Target, an RWD domain-containing protein from Entamoeba: MSVKKPRFAVLLEDCENGQHGNLTFVSYFLQNEDDTSLSNWNGEFLFKDGSSLSFTVKCPEQYPAEVPEVTFKKVPRCTSKIQFNRNTISPVCQICKDWLNIDYNKRNLDALFTLIHDNLK

Starting nanobody: QVQLQESGGGTVQPGGSLKLSCSAAPESTLRRMFVGWFRQAPGQEREFVAGINLRDGNTYYADSVKGRFTISRDNAMNAVYLQMNSVKAEDTAVYYCAAYSLVRVGGGYGIIPYWGQGTQVTVSS

Predicted structure:
Amino acid sequence: MSVKKPRFAVLLEDCENGQHGNLTFVSYFLQNEDDTSLSNWNGEFLFKDGSSLSFTVKCPEQYPAEVPEVTFKKVPRCTSKIQFNRNTISPVCQICKDWLNIDYNKRNLDALFTLIHDNLK
Amino acid sequence: QVQLQESGGGTVQPGGSLKLSCSAAPESTLRRMFVGWFRQAPGQEREFVAGINLRDGNTYYADSVKGRFTISRDNAMNAVYLQMNSVKAEDTAVYYCAAYSLVRVGGGYGIIPYWGQGTQVTVSS
């Protein structure tokens, strides 16, 4: 069993992954210079027709043992695997359960956004 | 651009101690950066060992080293140290330091990593 990465190490990797642009369908980055916990992010899903869908992410203190809160400016059309409480993805929905089933050391924002993207219409 | 120089690697017996250093080039500083130690054994993925956020002084440790390794900094924040105590055979690896600076990107902030070249630590009886 691999040693579990501490929260800070996972978030540093999330910063590098977002900056490298590994996923072509999403862009994300930290909201503020003074966020020393690396917890609060802005992002946009990018669609082939040139439109975009803006969201924010709040990584909880227990990240990645708990799923990040993803809040959209406008609730998107999606499959039944994503459910919303107001504009925020419900943590009990299927994509959140799927993300939590990923190996602990491979849970990251890229994986979460991939699951979300695969379920947007 | 930050250039990092690692030093202090070598051979140590099980149960012994070793101190690694990661320093910025003389005209640079690590102040306000995030600095971490990572290690990689042959055939294995690189893993996080310890880190320090130089903006607030908070430290972080992998479970495998907690209580045995200590990360610290010099007063001028030009160097970060990894004190390795009670070393075990599984601590054998190339140890890398990395420093991360915040940069403005798009509508927010990202980080740029600067990596050292690595220093070998070998634990053998």

The site of interest spans the target's helical residues from Phe8 to Gln19, strand residues Phe29, Leu30 and Asn42, and nearby loops, including Gln31 to Leu38. Every structure and binding effect here is predicted, not measured. Numbering is sequential along each chain, not by an antibody scheme. Substitutions are always in the nanobody, and each mutant is compared with the parent, the best design so far.

Q: What do F34D in CDR1 and G108P and P113D in CDR3 do to the starting nanobody, which has no reliable pose and so no assignable contacts?

A: The mutant underperforms in silico. It also fails to settle on the target, so contacts cannot explain the result.

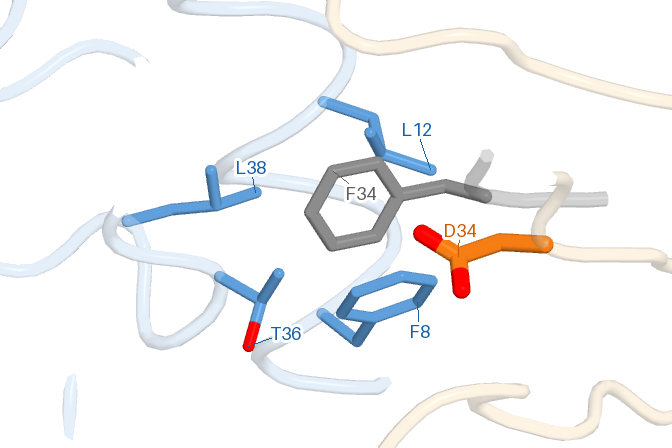
F34D near target Phe8, Leu12, Thr36 and Leu38, with the old side chain gray, the new one orange and target residues blue. Throughout, dashed lines are the polar contacts of just the one model drawn; the text goes by what most predictions agree on, which may be fewer bonds.

Q: What if the same unplaced Phe34 undergoes F34I alone?

A: Computed binding goes up sharply, and this mutant becomes the parent. Ile34 nestles against target Phe8, Leu12 and Leu38. A compact, branched hydrocarbon probably fits this greasy patch better than a bulky ring.

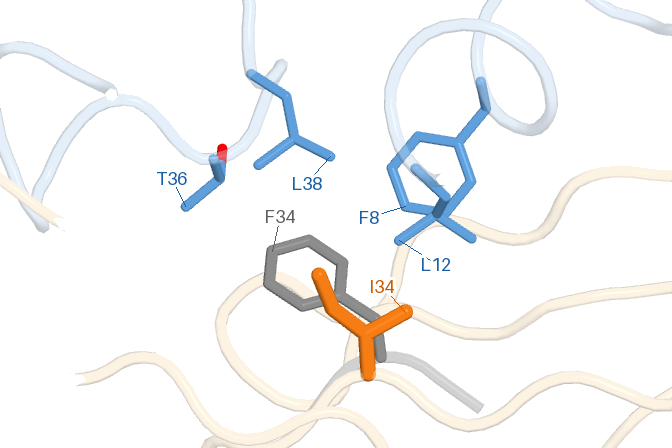
F34I beside target Phe8, Leu12, Thr36 and Leu38.

Q: In CDR3, Ser101 has no lasting target contact and Leu102 grazes target Leu30 and Glu33. How do S101R and L102M fare?

A: The pair is predicted to be beneficial and is carried forward. Met102 rests against target Glu33, perhaps helped by its flexible reach, while Arg101 finds no steady partner. The gain comes despite binder Gly107 losing its hydrogen bond to target Asn42, and binder Ile111 leaving target Glu16. Neither substitution can be credited alone.

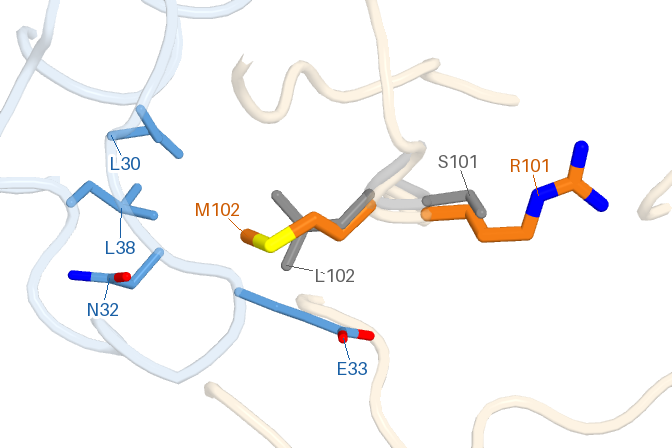
L102M and S101R with target Leu30, Asn32, Glu33 and Leu38.

Q: Binder Asp56, in CDR2, hydrogen-bonds to and lies against target Thr36; binder Val103 lacks a steady partner, and Ile111 contacts target Cys15. What follows from D56L, V103Y and I111T?

A: Computed binding drops steeply. Tyr103 gains a hydrogen bond to target Gln19 and Thr111 still meets Cys15, but Leu56 only brushes target Asp34 and Thr36. Losing the aspartate's hydrogen bond is one plausible cost.

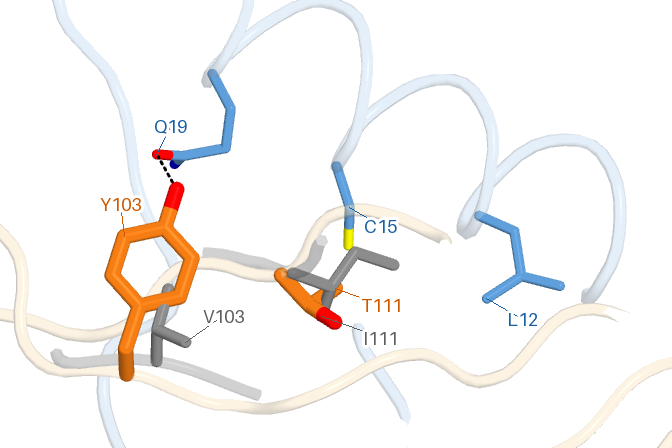
I111T and V103Y with target Leu12, Cys15 and Gln19.

Q: With Asp56 bonded to target Thr36 and Met102 against target Glu33, what do D56I and M102L do?

A: They are predicted to be very harmful, leaving no dependable pose. Leucine at 102 was compatible with a pose earlier, so suspicion falls mainly on Ile56, whose side chain cannot hydrogen-bond.

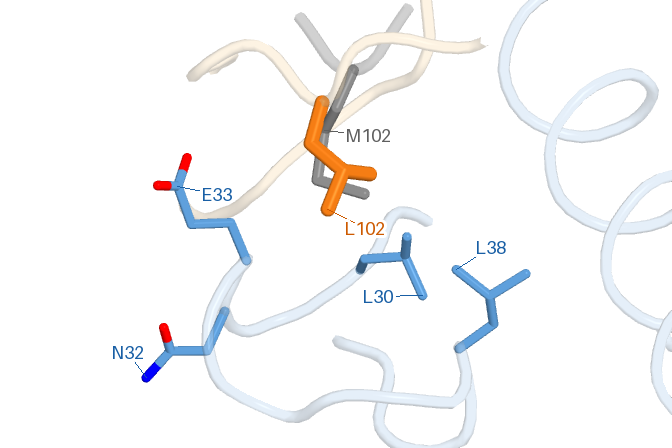
M102L with target Leu30, Asn32, Glu33 and Leu38.

Q: Binder Tyr100 lies against target Leu12 and Glu16 and hydrogen-bonds to the latter, while Gly110 skims target Gln19. How about Y100D with G110Y?

A: This mutant underperforms badly in silico, and its placement becomes uncertain. Asp100 may be repelled by target Glu16, and Tyr110 may crowd a spot that held no side chain.

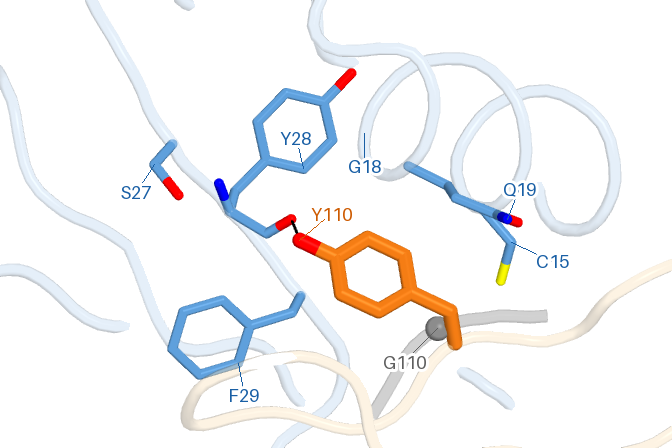
G110Y among target Cys15, Gln19, Tyr28 and Phe29.

Q: What about D56N and I112V, where Asp56 bonds to target Thr36 and Ile112 just reaches target Gln19?

A: The pair is predicted to be strongly deleterious. Asn56 keeps the hydrogen bond but not the close packing, and Val112 still grazes Gln19. Binder Arg55 gains a salt bridge to target Asp34, while binder Ile34 leaves target Leu12.

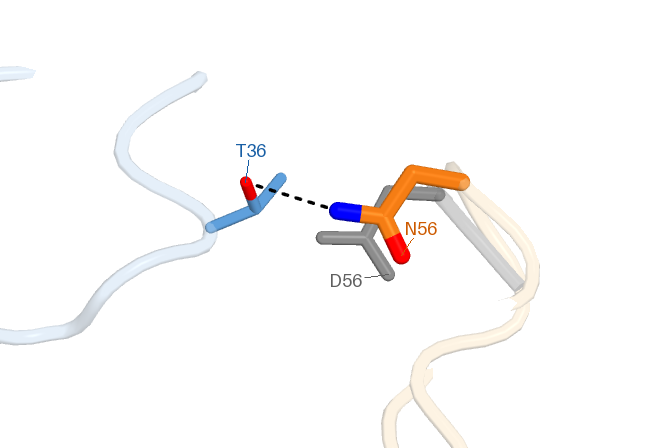
D56N beside target Thr36.

Q: And D56N alone, changing only that partner of target Thr36?

A: Computed binding again falls far, with the same shifts in contacts, so this substitution is enough for the predicted loss. A hydrogen bond evidently does not suffice. The aspartate's charge or exact geometry may matter, though the contacts do not settle why.

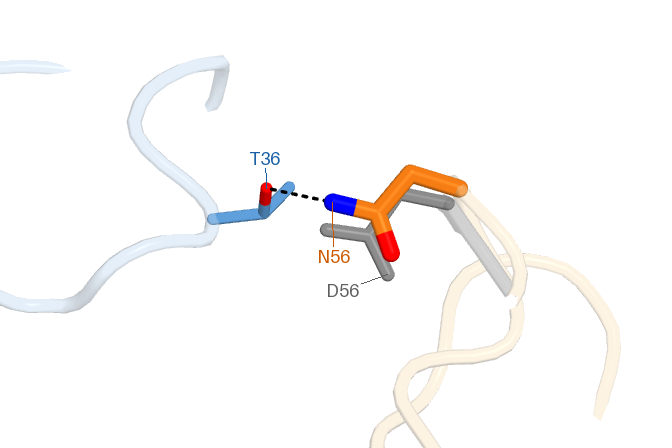
D56N, as a single substitution, beside target Thr36.

Q: Binder Tyr109 pairs backbone to backbone with target Leu30 and lies along Gln31, Asn32 and Glu33. Tyr100 engages target Leu12 and Glu16, and Ile111 target Cys15. What do Y100K, Y109F and I111L bring?

A: Computed binding goes down. Phe109 preserves the tyrosine's contacts, and Leu111 adds a backbone hydrogen bond to target Gln19. Lys100, however, only brushes Leu12 and misses Glu16 despite its opposite charge, making the lost ring at 100 the likeliest cause.

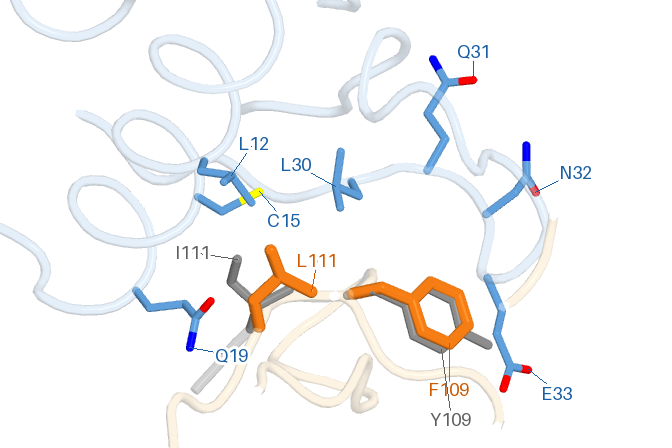
Y109F and I111L with target Cys15, Gln19 and Leu30 through Glu33.

Q: Binder Gly108 lightly touches target Phe29 and Leu30. What does G108P do alone?

A: It is predicted to be very harmful, even though Pro108 sits against Phe29. Proline's rigid backbone may deny the loop a shape that glycine allows, right beside the backbone pairing of binder Tyr109.

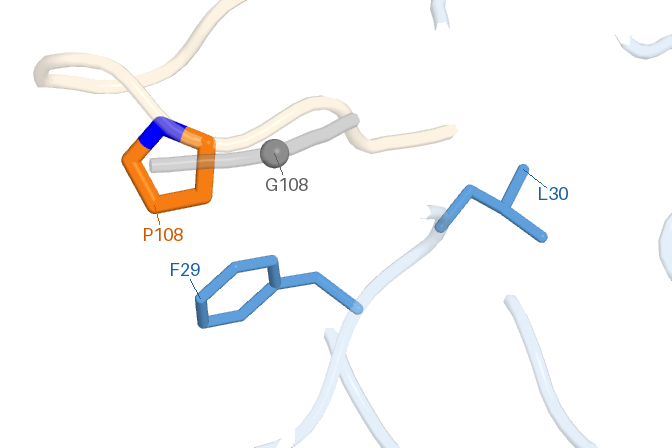
G108P with target Phe29 and Leu30.

Q: Binder Asn53, in CDR2, hydrogen-bonds to the backbone of target Thr36, and Val103 has no regular partner. How do N53L and V103I compare?

A: The mutant underperforms in silico. Leu53 trades the hydrogen bond for packing on target Phe8 and Thr36, and Ile103 grazes target Gln19. Binder Arg32 and Arg55 gain salt bridges to target Glu33 and Asp34, so the contacts offer no clear explanation.

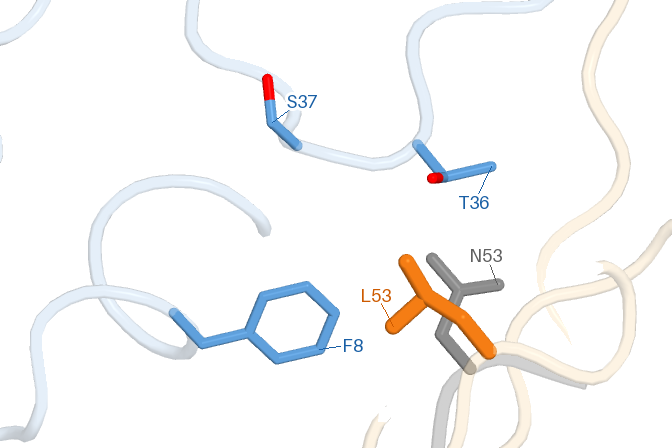
N53L with target Phe8, Thr36 and Ser37.

Q: From the same Asn53 bond to target Thr36, with Ile111 on target Cys15, what do N53V and I111L achieve?

A: They are predicted to be helpful, giving a new parent. Val53 leans on Thr36, and Leu111 reaches target Leu38 as well as Cys15. Binder Arg55 forms a salt bridge to target Asp34, while binder Ile34 slips off target Leu12 and Leu38. The hydrophobic side chains may share the surface better, but their contributions cannot be separated.

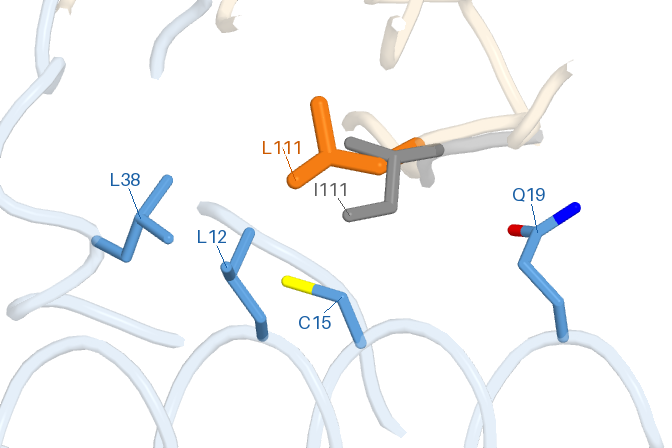
I111L with target Leu12, Cys15, Gln19 and Leu38.

Q: Binder Arg55 now pairs with target Asp34, Gly106 has no stable contact, and Gly110 skims target Gln19. What comes of R55I, G106P and G110A?

A: The mutant outperforms in silico, and all three are kept. Ile55 gives up the salt bridge and merely brushes target Thr36. Pro106 grazes target Phe29, Ala110 packs against it, and binder Ile112 settles on Gln19. Replacing glycines may stiffen CDR3 in a useful shape.

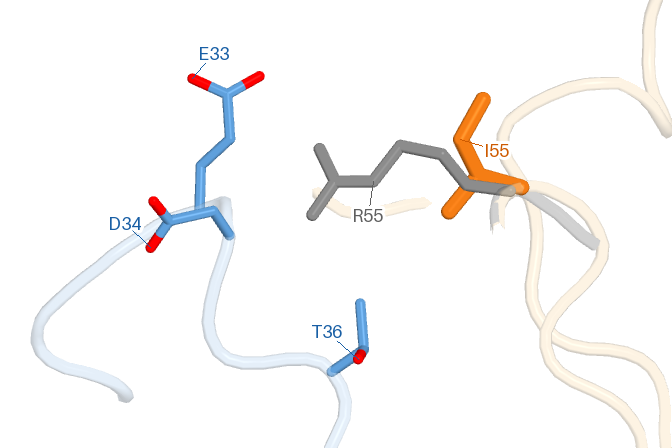
R55I with target Glu33, Asp34 and Thr36.

Q: In this parent, Ile34 contacts target Phe8 and Leu38, and Tyr109 runs along target Leu30 to Glu33. What happens with I34Q and Y109H?

A: Computed binding goes down a long way. His109 keeps the backbone pairing and adds a hydrogen bond to the backbone of target Gln31, but Gln34 retains only Phe8. Binder Phe48 also leaves target Leu12, and binder Ala110 leaves target Phe29. A polar amide probably suits the greasy patch poorly, although histidine may share the blame.

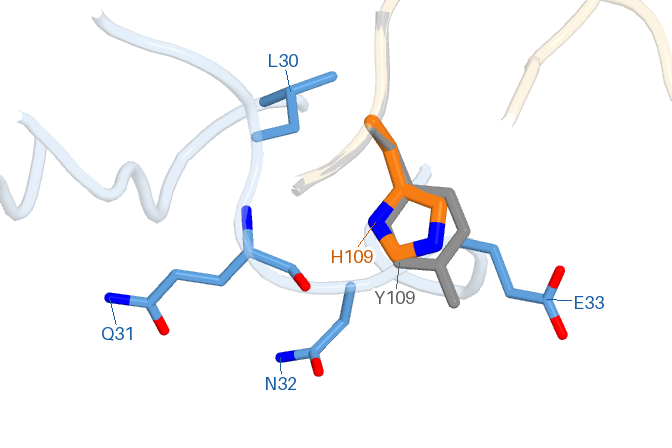
Y109H with target Leu30, Gln31, Asn32 and Glu33.

Q: The backbone of binder Gly107 again hydrogen-bonds to target Asn42. What does G107A change?

A: It is predicted to be neutral, and the parent stays. Ala107 keeps the bond and adds contact with target Phe29, so a methyl group seems to fit without clear benefit.

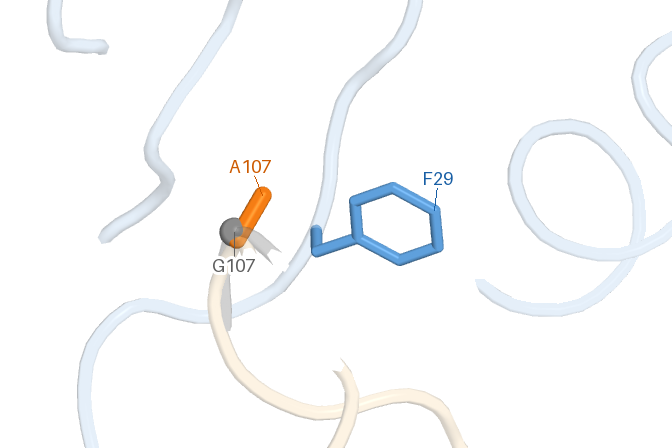
G107A beside target Phe29.

Q: What of Y100I and G107W, replacing the partners of target Leu12 and Glu16 and of target Asn42, respectively?

A: The pair is predicted to be highly deleterious. Ile100 holds Leu12 but loses Glu16, and Trp107 meets target Phe29 but loses the Asn42 bond. Binder Ile112 and Pro113 also leave target Gln19 and Glu16, suggesting a displaced loop.

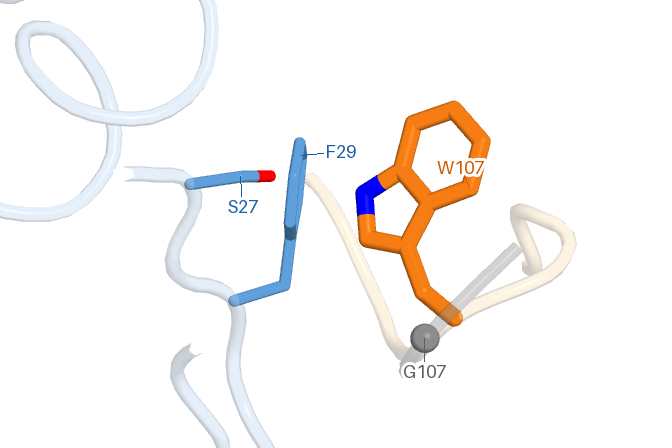
G107W with target Ser27 and Phe29.

Q: Tyr109 follows target Leu30 to Glu33, and Leu111 contacts target Cys15 and Leu38. How do Y109R and L111M perform?

A: The mutant greatly underperforms in silico. Arg109 keeps the backbone pairing but loses target Gln31, and Met111 exchanges Leu38 for Leu30. The hydrogen bonds from binder Asp56 to target Thr36 and binder Gly107 to target Asn42 disappear, so these flexible side chains may seat the nanobody differently.

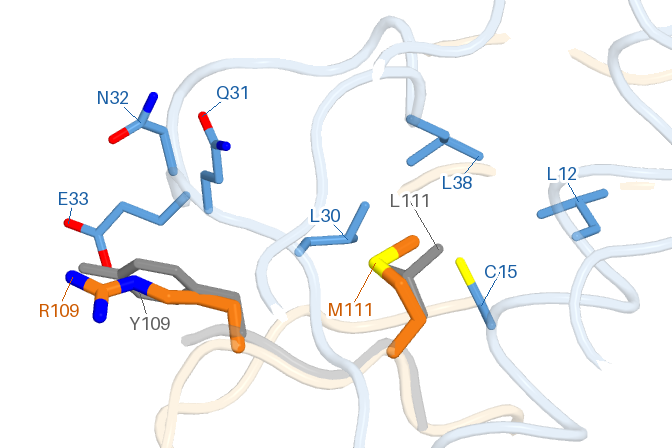
Y109R and L111M with target Cys15, Leu30 through Glu33, and Leu38.

Q: With Tyr100 on target Leu12 and Glu16, and Tyr109 along target Leu30 to Glu33, what do Y100D and Y109F do?

A: They are predicted to be harmful. Phe109 again preserves the tyrosine's contacts, whereas Asp100 only grazes Leu12, and binder Ala110, Ile112 and Pro113 lose their packing. Position 100 is again the more likely cause.

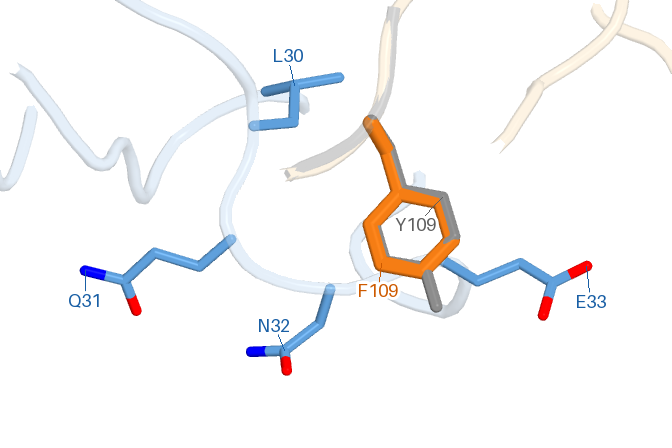
Y109F with target Leu30, Gln31, Asn32 and Glu33.

The best design overall carries F34I, N53V, R55I, S101R, L102M, G106P, G110A and I111L. It has a confidently modelled interface and far outperforms the starting nanobody in silico.

Final sequence: QVQLQESGGGTVQPGGSLKLSCSAAPESTLRRMIVGWFRQAPGQEREFVAGIVLIDGNTYYADSVKGRFTISRDNAMNAVYLQMNSVKAEDTAVYYCAAYRMVRVPGGYALIPYWGQGTQVTVSS

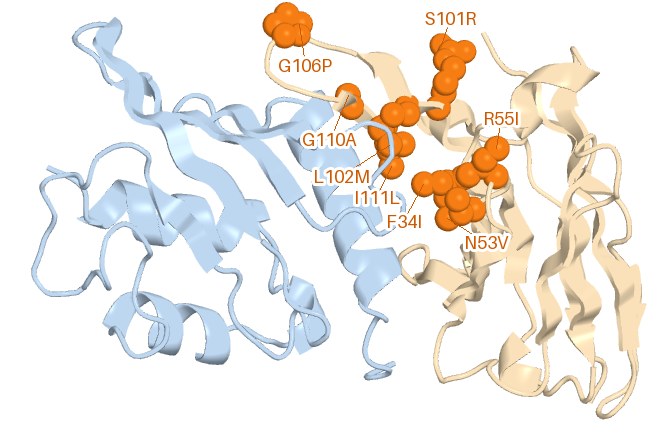
The whole final complex, with the target pale blue, the binder pale orange and side chains that differ from the start as orange spheres.

The predictions favor hydrophobic cover for target Phe8, Leu12, Cys15 and Leu38, supplied by binder Ile34, Val53, Tyr60, Leu111 and framework Phe48. They also favor aspartate at binder position 56, facing target Thr36, and tyrosine at 100, spanning target Leu12 and Glu16. Along the target's strand and adjoining loop, they favor an aromatic ring at 109 with its backbone paired to Leu30, Met102 against Leu30 and Glu33, and small residues such as Val105 and Ala110 against Phe29. Binder position 107 can be glycine or alanine, with its backbone bonded to target Asn42.

The predictions argue against replacing binder Asp56, even with asparagine, and against proline at 108. On evidence from combined substitutions, they also disfavor polar residues at 34, losing Tyr100, and bulky rings at 107 or 110. An extra salt bridge or hydrogen bond does not by itself promise better computed binding.